The starting design is an antibody Fv set against the C-terminal domain of a bacterial YjdM protein. Its heavy chain (HC) and light chain (LC) meet around a loop near the start of the target sequence, and both also reach residues near its end.

Target: MAVVDVNGVELQSGDNIVVIKDLKLKGSKNSVKQGTKAKIRLTKNENEVECKLDKLGTVVLKTEFIRKA

Starting design: VH: EVQLLESGGGLVQPGGSLRLSCAASGFTFSRYPMSWVRQAPGKGLEWVSSIFPNVGSIYYADSVKGRFTISRDNSKNTLYLQMNSLRAEDTAVYYCARQGVISRSGKTTGVVWGQGTTVTVSS VL: QAVLTQPASLSASPGASASLTCTLRSGINVGDYPIYWYQQKPGSPPQYLLRYDSESLKQQGSGVPSRFSGSKDASANAGILLISGLQSEDEADYYCMILLELALVFGGGTKLTVL

A model of the two together, with the target as the first chain:
């Protein structure tokens, strides 16, 4: 149904979010730091969002790891 | 209409095991994060574990890691807590809780608590 | 120190207001976290009252009277539950909570006495 952040707040494409914990990227030495801000785009998977991060490209984040800013 | 009903509590010896169940109704169970929260006699609320809709998105309090296992069966609308290697300090009322949703359309659901099931660990 | 600190007890008269505080540990900014509030009466499970993040991101629990409201005091680094027009039925324990790195973290609770 609705795509929601870790606190159950509904998200839409274009929303700004904050990453709530340090995250390792699959197959990479790079990580996404807690406090990273990003603008999201919804996908067909209601438990994920995507965003473009500098130097990391397009990243898919589980909605439990983000909160709406 | 939303209901959460815990069961499976009881008296158990230290080192024993119990499995708690939480029967859910009145909402789309598979869509919500679910939690276990406990309250020892005369004490405050203590988070035990949470399970999110994503596969493998499971989190535990340090005090129960390696001893307790949270799981859900979406076909039965039931949340479980397998408790192994029980200790006296695990004595508590165990509550099942569903997280809420804030919708932009104004269709919101609040946090819901079950009635609790009592676990007593005593020799 | 504790992540969330609540005073152990608070007393107020019927008809008055009570302001219950939930102070976050230094290094955890109240502006970054929705504050959840729960009421618990003896022998009963907790009951969800409300969640407050900002005026645009708040939620009242179903059936919870409007005399219960939430706010934040940034200078005190605290969430606040305001109960106005106190009634004898408001005598209860009140817990605050935040979701910190996927853990639910509760305050120690405040026993509100209405007398």
């Amino acid at each position: 149904m609705a795509v929601v952040d870790v606190n159950g707040v509904e998200l839409q494409s274009g929303d700004n979010i904050v990453v709530i914990k340090d995250l390792k990227l699959k197959g990479s030495k790079n990580s996404v730091k807690q406090g990273t801000k990003a603008k999201i785009r919804l996908t067909k998977n209601e438990n994920e969002v995507e965003c473009k991060l500098d130097k990391l490209g397009t990243v898919v984040l589980k909605t439990e790891f983000i909160r709406k800013a | 209409e939303v209901q959460l009903l815990e069961s499976g509590g009881g008296l158990v010896q230290p080192g024993g095991s119990l499995r708690l169940s939480c029967a859910a109704s009145g909402f789309t169970f598979s869509r919500y994060p679910m939690s276990w929260v406990r309250q020892a006699p005369g004490k405050g609320l203590e988070w035990v574990s949470s399970i999110f809709p994503n596969v493998g998105s499971i989190y535990y309090a340090d005090s129960v890691k390696g001893r307790f296992t949270i799981s859900r069966d979406n076909s039965k609308n039931t949340l479980y807590l397998q408790m192994n290697s029980l200790r006296a300090e695990d004595t508590a009322v165990y509550y099942c809780a569903r997280q809420g949703v804030i919708s932009r359309s104004g269709k919101t659901t609040g946090v819901v608590w079950g009635q609790g099931t009592t676990v007593t660990v005593s020799s | 120190q504790a992540v969330l600190t609540q005073p152990a007890s608070l007393s107020a008269s019927p008809g008055a207001s009570a302001s219950l505080t939930c102070t976050l540990r230094s290094g955890i900014n109240v502006g970054d976290y929705p504050i959840y509030w729960y009421q618990q009466k003896p022998g009963s499970p907790p009951q969800y009252l409300l969640r407050y993040d900002s005026e645009s991101l708040k939620q009242q629990g179903s059936g919870v009277p409007s005399r219960f409201s939430g706010s934040k005091d940034a200078s005190a680094n605290a969430g606040i539950l305001l109960i106005s027009g106190l009634q004898s039925e408001d005598e209860a324990d009140y817990y605050c909570m935040i979701l910190l790195e996927l853990a639910l973290v509760f305050g120690g609770g405040t026993k509100l006495t209405v007398l």

Numbering is sequential along each chain, and numbered residues without an HC or LC label belong to the target. All structures and binding effects are computed, and none has been measured. Each mutant is compared with the working design, the best one so far, and its mutations are dropped unless stated otherwise.

## Mutant 1

Q: What does HC p.Arg104Trp do in CDR-H3?

A: It is predicted to impair binding severely. The arginine forms a salt bridge with Asp15 and hydrogen bonds with Glu10 and Gln12, while the mutant cannot be placed reliably. Tryptophan has no charge to offer Asp15, a likely part of the cost.

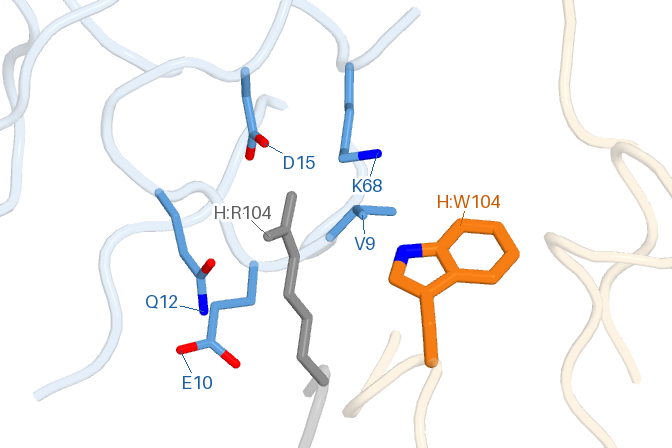
HC p.Arg104Trp is overlaid on the earlier pose, with the old side chain gray, the new one orange and target residues, including Glu10, Gln12 and Asp15, blue. These views use one predicted model apiece and draw its polar contacts as dashes; the text goes by what most predictions agree on, which may be fewer bonds.

## Mutant 2

Q: How does HC p.Phe52Lys fare in CDR-H2?

A: It scores far below the working design. The ring rests against Val6 and Glu64, and with lysine no dependable pose emerges. A nearby acid apparently does not make a flexible cation a substitute for aromatic packing.

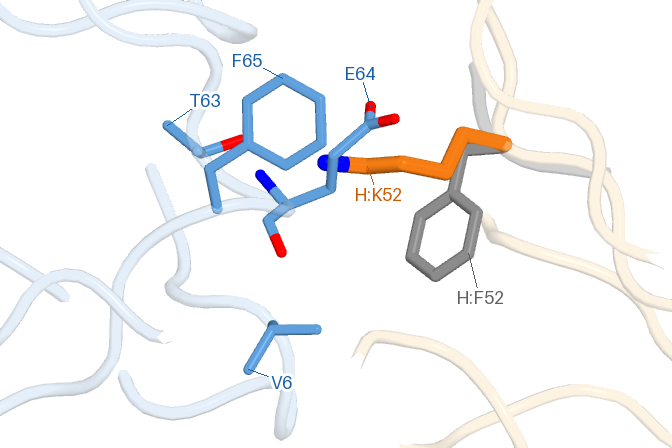
HC p.Phe52Lys is overlaid on the earlier pose near Val6 and Glu64.

## Mutant 3

Q: What follows from HC p.Asn54Arg + HC p.Gly100Ala?

A: Predicted binding is greatly reduced. HC Asn54 in CDR-H2 lies against Asn47 and Lys62, and HC Gly100 in CDR-H3 grazes Asn7 and Gly8. Either larger replacement might crowd its site, but the mutant's placement is uncertain and neither can be singled out.

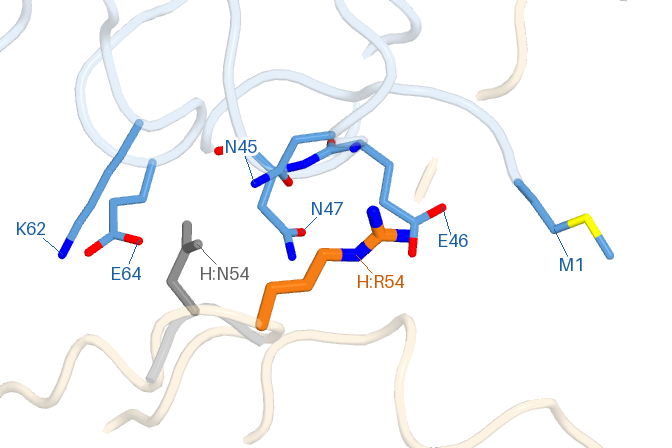
HC p.Asn54Arg is overlaid on the earlier pose beside Asn47 and Lys62.

## Mutant 4

Q: How does CDR-H2 respond to HC p.Tyr59Lys?

A: The mutation is predicted to destabilize the complex greatly. Tyrosine both leans on Glu64 and hydrogen bonds to it. Lysine could pair with that acid in principle, yet gives no convincing pose, suggesting that the ring and its well-positioned hydroxyl matter more than charge.

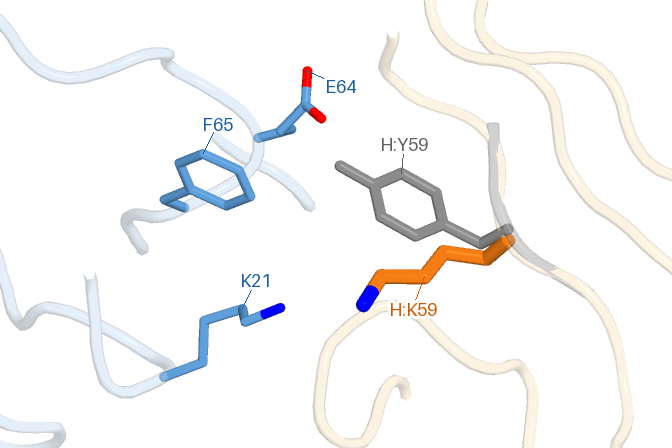
HC p.Tyr59Lys is overlaid on the earlier pose near Lys21, Glu64 and Phe65.

## Mutant 5

Q: What about HC p.Arg31Val + HC p.Asn54Asp?

A: The pair is expected to hurt badly. HC Arg31 in CDR-H1 contacts Met1, bonds to the Ala2 backbone and pairs with Glu46. Valine lacks that reach and charge, while aspartate adds a negative charge beside Asn47 and Lys62. No reliable pose results, and either change could be responsible.

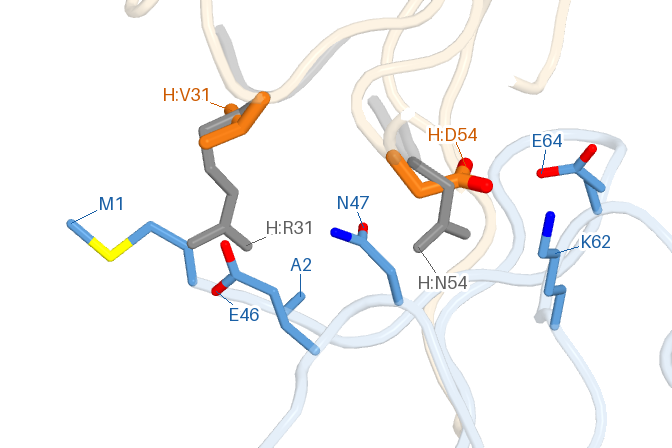
HC p.Arg31Val + HC p.Asn54Asp is overlaid on the earlier pose near Met1, Glu46, Asn47 and Lys62.

## Mutant 6

Q: What does LC p.Leu99Ile + LC p.Leu104Gln do in CDR-L3?

A: It scores far above the working design, and both mutations are kept. LC Leu99 sits against Val6, whereas isoleucine only brushes Val6 and Asn7. Neither residue at LC position 104 makes lasting target contact. LC Tyr36 gains packing with Asn7, and HC Phe52 loses it with Val6. The target loop may settle better, though neither mutation alone can take the credit.

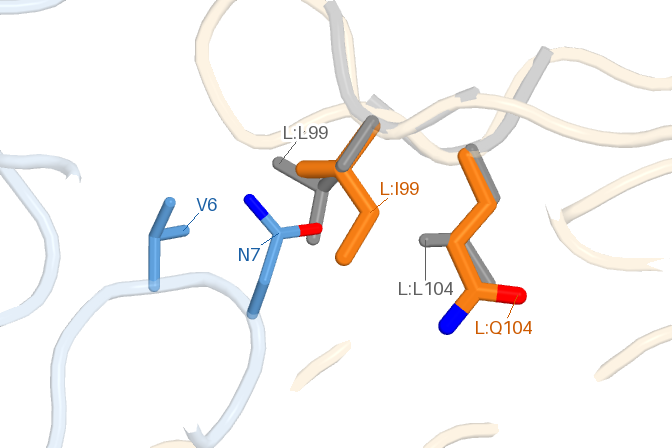
LC p.Leu99Ile + LC p.Leu104Gln is shown with Val6 and Asn7.

## Mutant 7

Q: Where does LC p.Arg51Tyr + LC p.Ile99Phe lead?

A: Predicted binding is sharply reduced. LC Arg51, a framework residue, hydrogen bonds to the Asn7 backbone, and LC Ile99 skims the same loop. The mutant has no trustworthy pose, so losing that bond and crowding the loop with rings both remain possible causes.

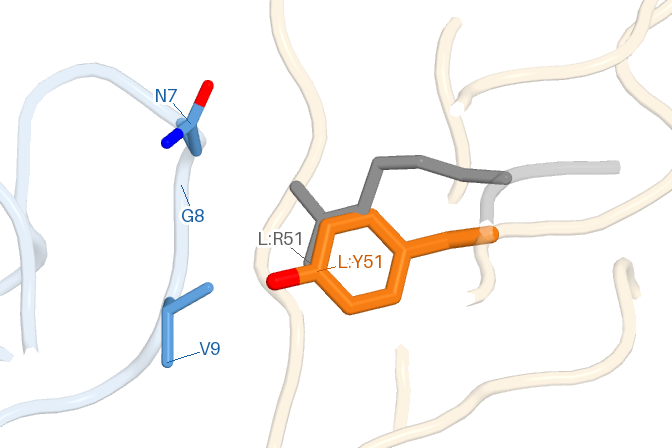
LC p.Arg51Tyr appears beside Asn7, Gly8 and Val9.

## Mutant 8

Q: What is the effect of LC p.Tyr33Leu in CDR-L1?

A: It is expected to hurt. Tyrosine makes only glancing contact with Gln34, and leucine makes no steady target contact. Packing also disappears between LC Asp32 and Arg67 and between LC Tyr36 and Asn7, so the ring may brace its neighbors.

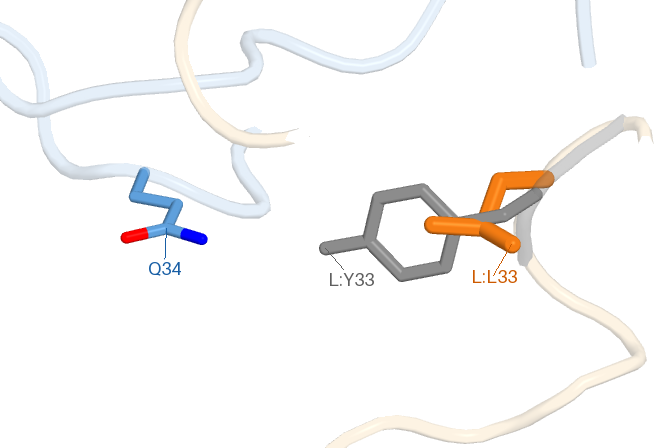
LC p.Tyr33Leu is shown near Gln34.

## Mutant 9

Q: How does HC p.Gly100Asp + LC p.Tyr33Phe compare?

A: It scores far below the working design. The glycine lightly touches Asn7 and Gly8, and the tyrosine Gln34, but the mutant's position cannot be modeled with confidence. Aspartate adds bulk and charge while phenylalanine removes a hydroxyl, effects this pair alone cannot separate.

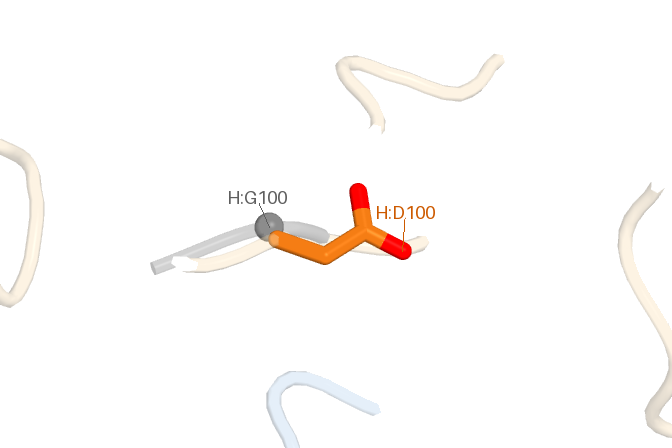
HC p.Gly100Asp is shown with no target residue near enough to draw.

## Mutant 10

Q: What happens with LC p.Asp32Trp in CDR-L1?

A: It is predicted to impair binding greatly. Tryptophan keeps the backbone hydrogen bond to Arg67 and meets Gly35, but gives up aspartate's salt bridge and packing with Arg67. LC Asp53 pairs with that arginine instead, apparently too little compensation. HC Ser57 also loses its bond to Lys62, and HC Arg104 its packing with Glu10.

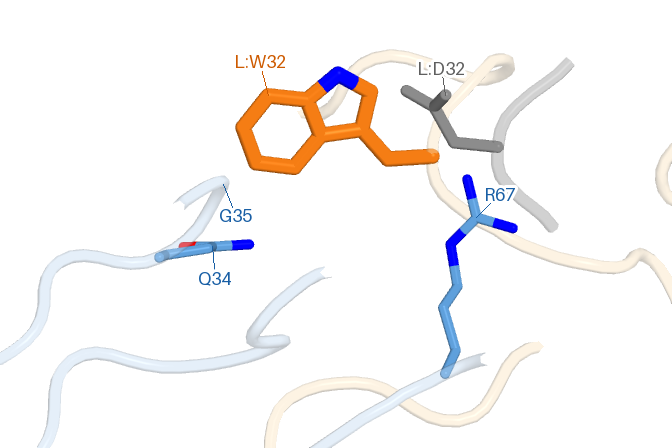
LC p.Asp32Trp appears with Gln34, Gly35 and Arg67.

## Mutant 11

Q: What does HC p.Gln99Asn change in CDR-H3?

A: Predicted binding is reduced. Glutamine hydrogen bonds to the Val6 backbone, whereas asparagine merely grazes that residue. The same amide on a side chain one carbon shorter probably cannot reach.

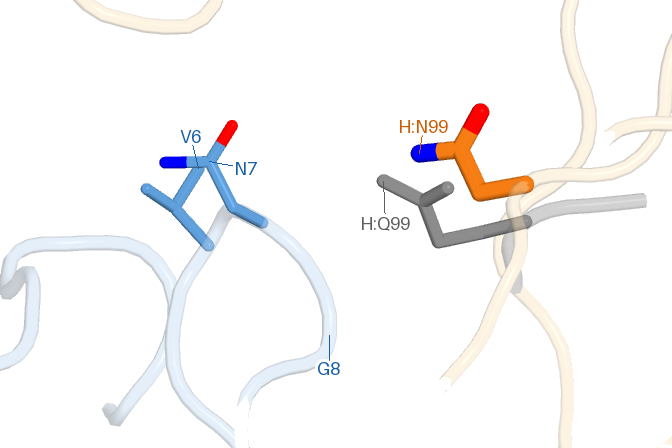
HC p.Gln99Asn is shown beside Val6, Asn7 and Gly8.

## Mutant 12

Q: How does HC p.Asn54Lys fare?

A: It is predicted to destabilize the complex. Lysine retains asparagine's packing with Asn47, adds contact with Lys62 and forms a salt bridge with Glu48. These gains do not explain the result, and show that an added salt bridge is no guarantee.

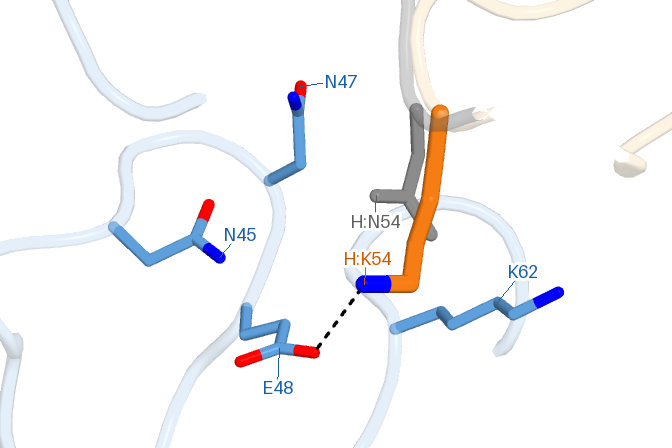
HC p.Asn54Lys appears among Asn47, Glu48 and Lys62.

## Mutant 13

Q: What does LC p.Tyr33Phe do by itself?

A: Predicted binding is essentially unchanged, and tyrosine stays. The faint Gln34 contact disappears, as it does with leucine, so the ring seems to matter more than that contact or the hydroxyl. This also points to HC p.Gly100Asp as the likely problem in mutant 9.

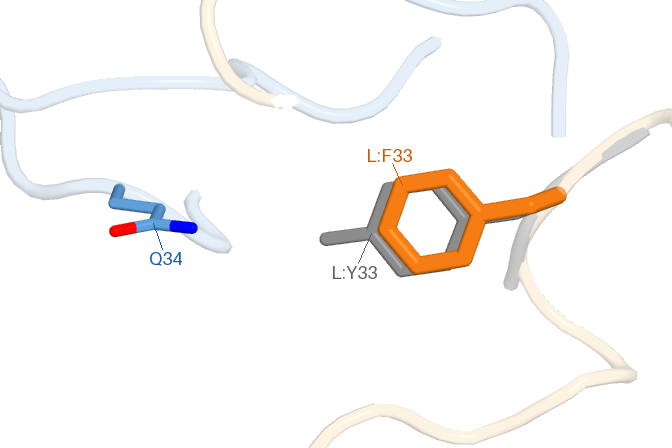
LC p.Tyr33Phe is shown near Gln34.

## Mutant 14

Q: How does CDR-H3 respond to HC p.Ile102Phe?

A: The mutant scores far below the working design. Both residues lie against Val9 and bond backbone to backbone with Gly8 and Glu10. The ring adds packing with Asn7 and Gly8, as HC Ser103 does with Glu10, but HC Arg104 loses its Glu10 packing and its bonds to Glu10 and Gln12. The extra bulk may displace that arginine.

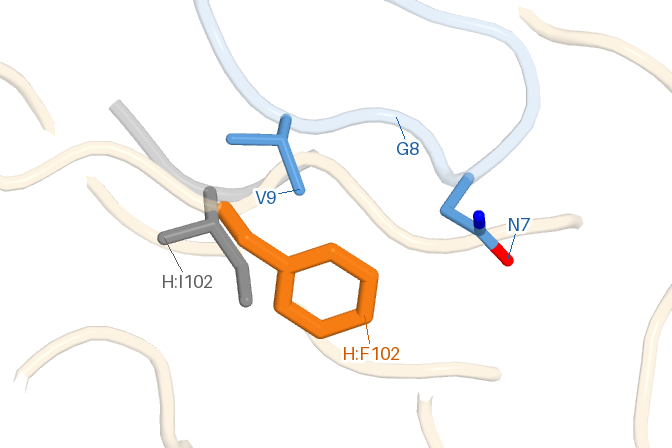
HC p.Ile102Phe appears beside Asn7, Gly8 and Val9.

## Mutant 15

Q: What comes of HC p.Phe52Met + LC p.Tyr36Val?

A: It is expected to hurt greatly. Methionine preserves packing with Glu64, but valine loses tyrosine's hydrogen bonds and packing with Asn7. New contacts elsewhere with Val4 and Val6 come alongside losses at Glu10, Lys62 and Glu64. Releasing Asn7 is a plausible cause, although neither mutation is tested alone.

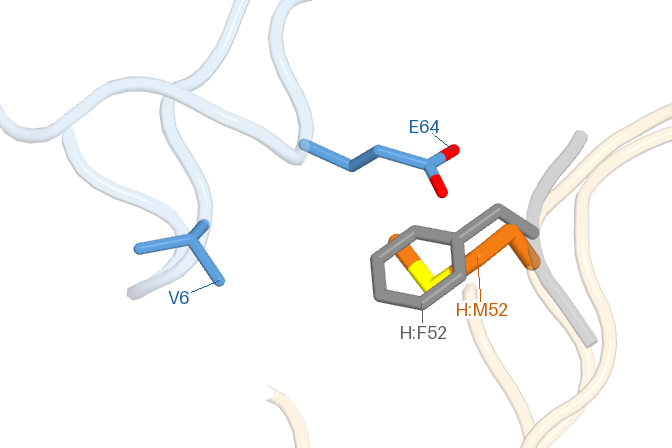
HC p.Phe52Met is shown with Val6 and Glu64.

## Mutant 16

Q: What about HC p.Ser103Arg in CDR-H3?

A: It is predicted to improve binding and joins the working design. Serine only brushes Glu10 at this stage, and arginine brushes Ala2 and Glu10, while HC Phe52 regains packing with Val6. Attraction to the acidic Glu10 may contribute, though no salt bridge is seen.

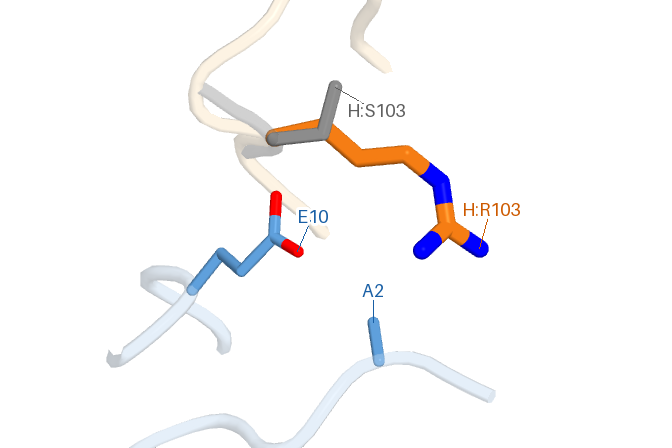
HC p.Ser103Arg appears near Ala2 and Glu10.

## Mutant 17

Q: What is the effect of LC p.Pro34Met in CDR-L1?

A: Predicted binding is improved, and the mutation is kept. Both residues rest against Asn7, and HC Phe52 again loses its Val6 packing. The contacts leave the gain unexplained, though a flexible methionine might fit more comfortably than proline.

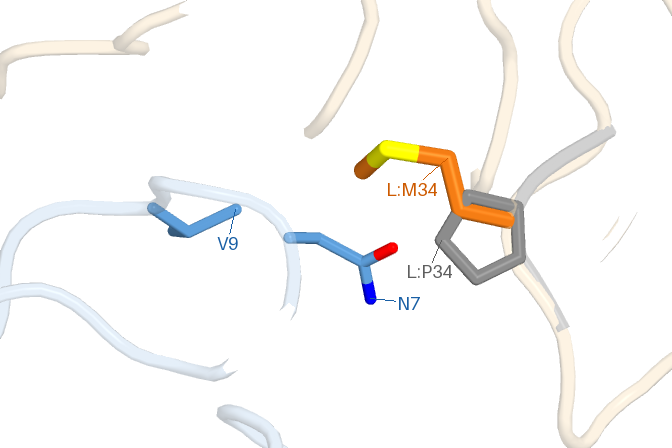
LC p.Pro34Met is shown beside Asn7 and Val9.

## The resulting design

The best design overall is mutant 17, which carries HC p.Ser103Arg + LC p.Pro34Met + LC p.Leu99Ile + LC p.Leu104Gln. It scores far above the start, and its interface is modeled with confidence.

Final design: VH: EVQLLESGGGLVQPGGSLRLSCAASGFTFSRYPMSWVRQAPGKGLEWVSSIFPNVGSIYYADSVKGRFTISRDNSKNTLYLQMNSLRAEDTAVYYCARQGVIRRSGKTTGVVWGQGTTVTVSS VL: QAVLTQPASLSASPGASASLTCTLRSGINVGDYMIYWYQQKPGSPPQYLLRYDSESLKQQGSGVPSRFSGSKDASANAGILLISGLQSEDEADYYCMIILELAQVFGGGTKLTVL

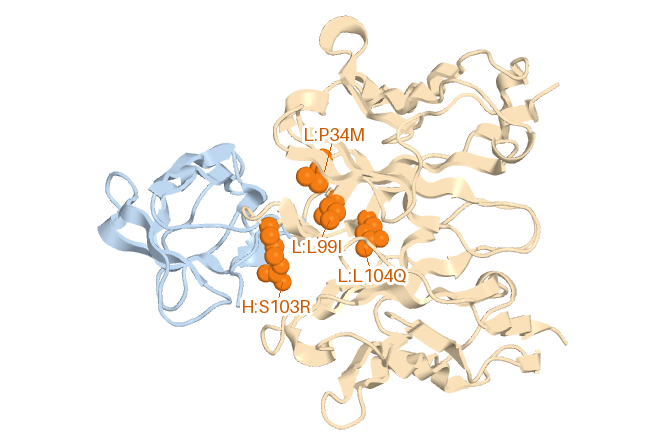
The whole final complex shows the target in pale blue, the binder in pale orange and side chains that differ from the start as orange spheres.

The predictions favor a close, uncrowded fit around the target loop from Val6 to Gln12. LC Tyr36 and LC Arg51 supply hydrogen bonds to Asn7, with LC Met34 packed alongside. HC Gln99 offers an amide long enough to reach the loop, and HC Ile102 pairs with its backbone. The predictions also prefer arginine at HC position 103, an aromatic ring at LC position 33, and LC Ile99 with LC Gln104 as a pair.

Around that center, they favor a positive HC Arg104 facing Asp15 and a negative LC Asp32 facing Arg67. The helical Glu64 and Phe65 patch takes nonpolar packing from HC Phe52 and LC Leu102, with hydroxyls from HC Ser57 and HC Tyr59 bonding to Glu64. A neutral HC Asn54 suits Asn47.

The changes to avoid, on these predictions, are lysine in place of the CDR-H2 aromatics, charge at HC position 54, large rings at HC positions 102 and 104 or LC position 32, and probably added bulk at HC Gly100.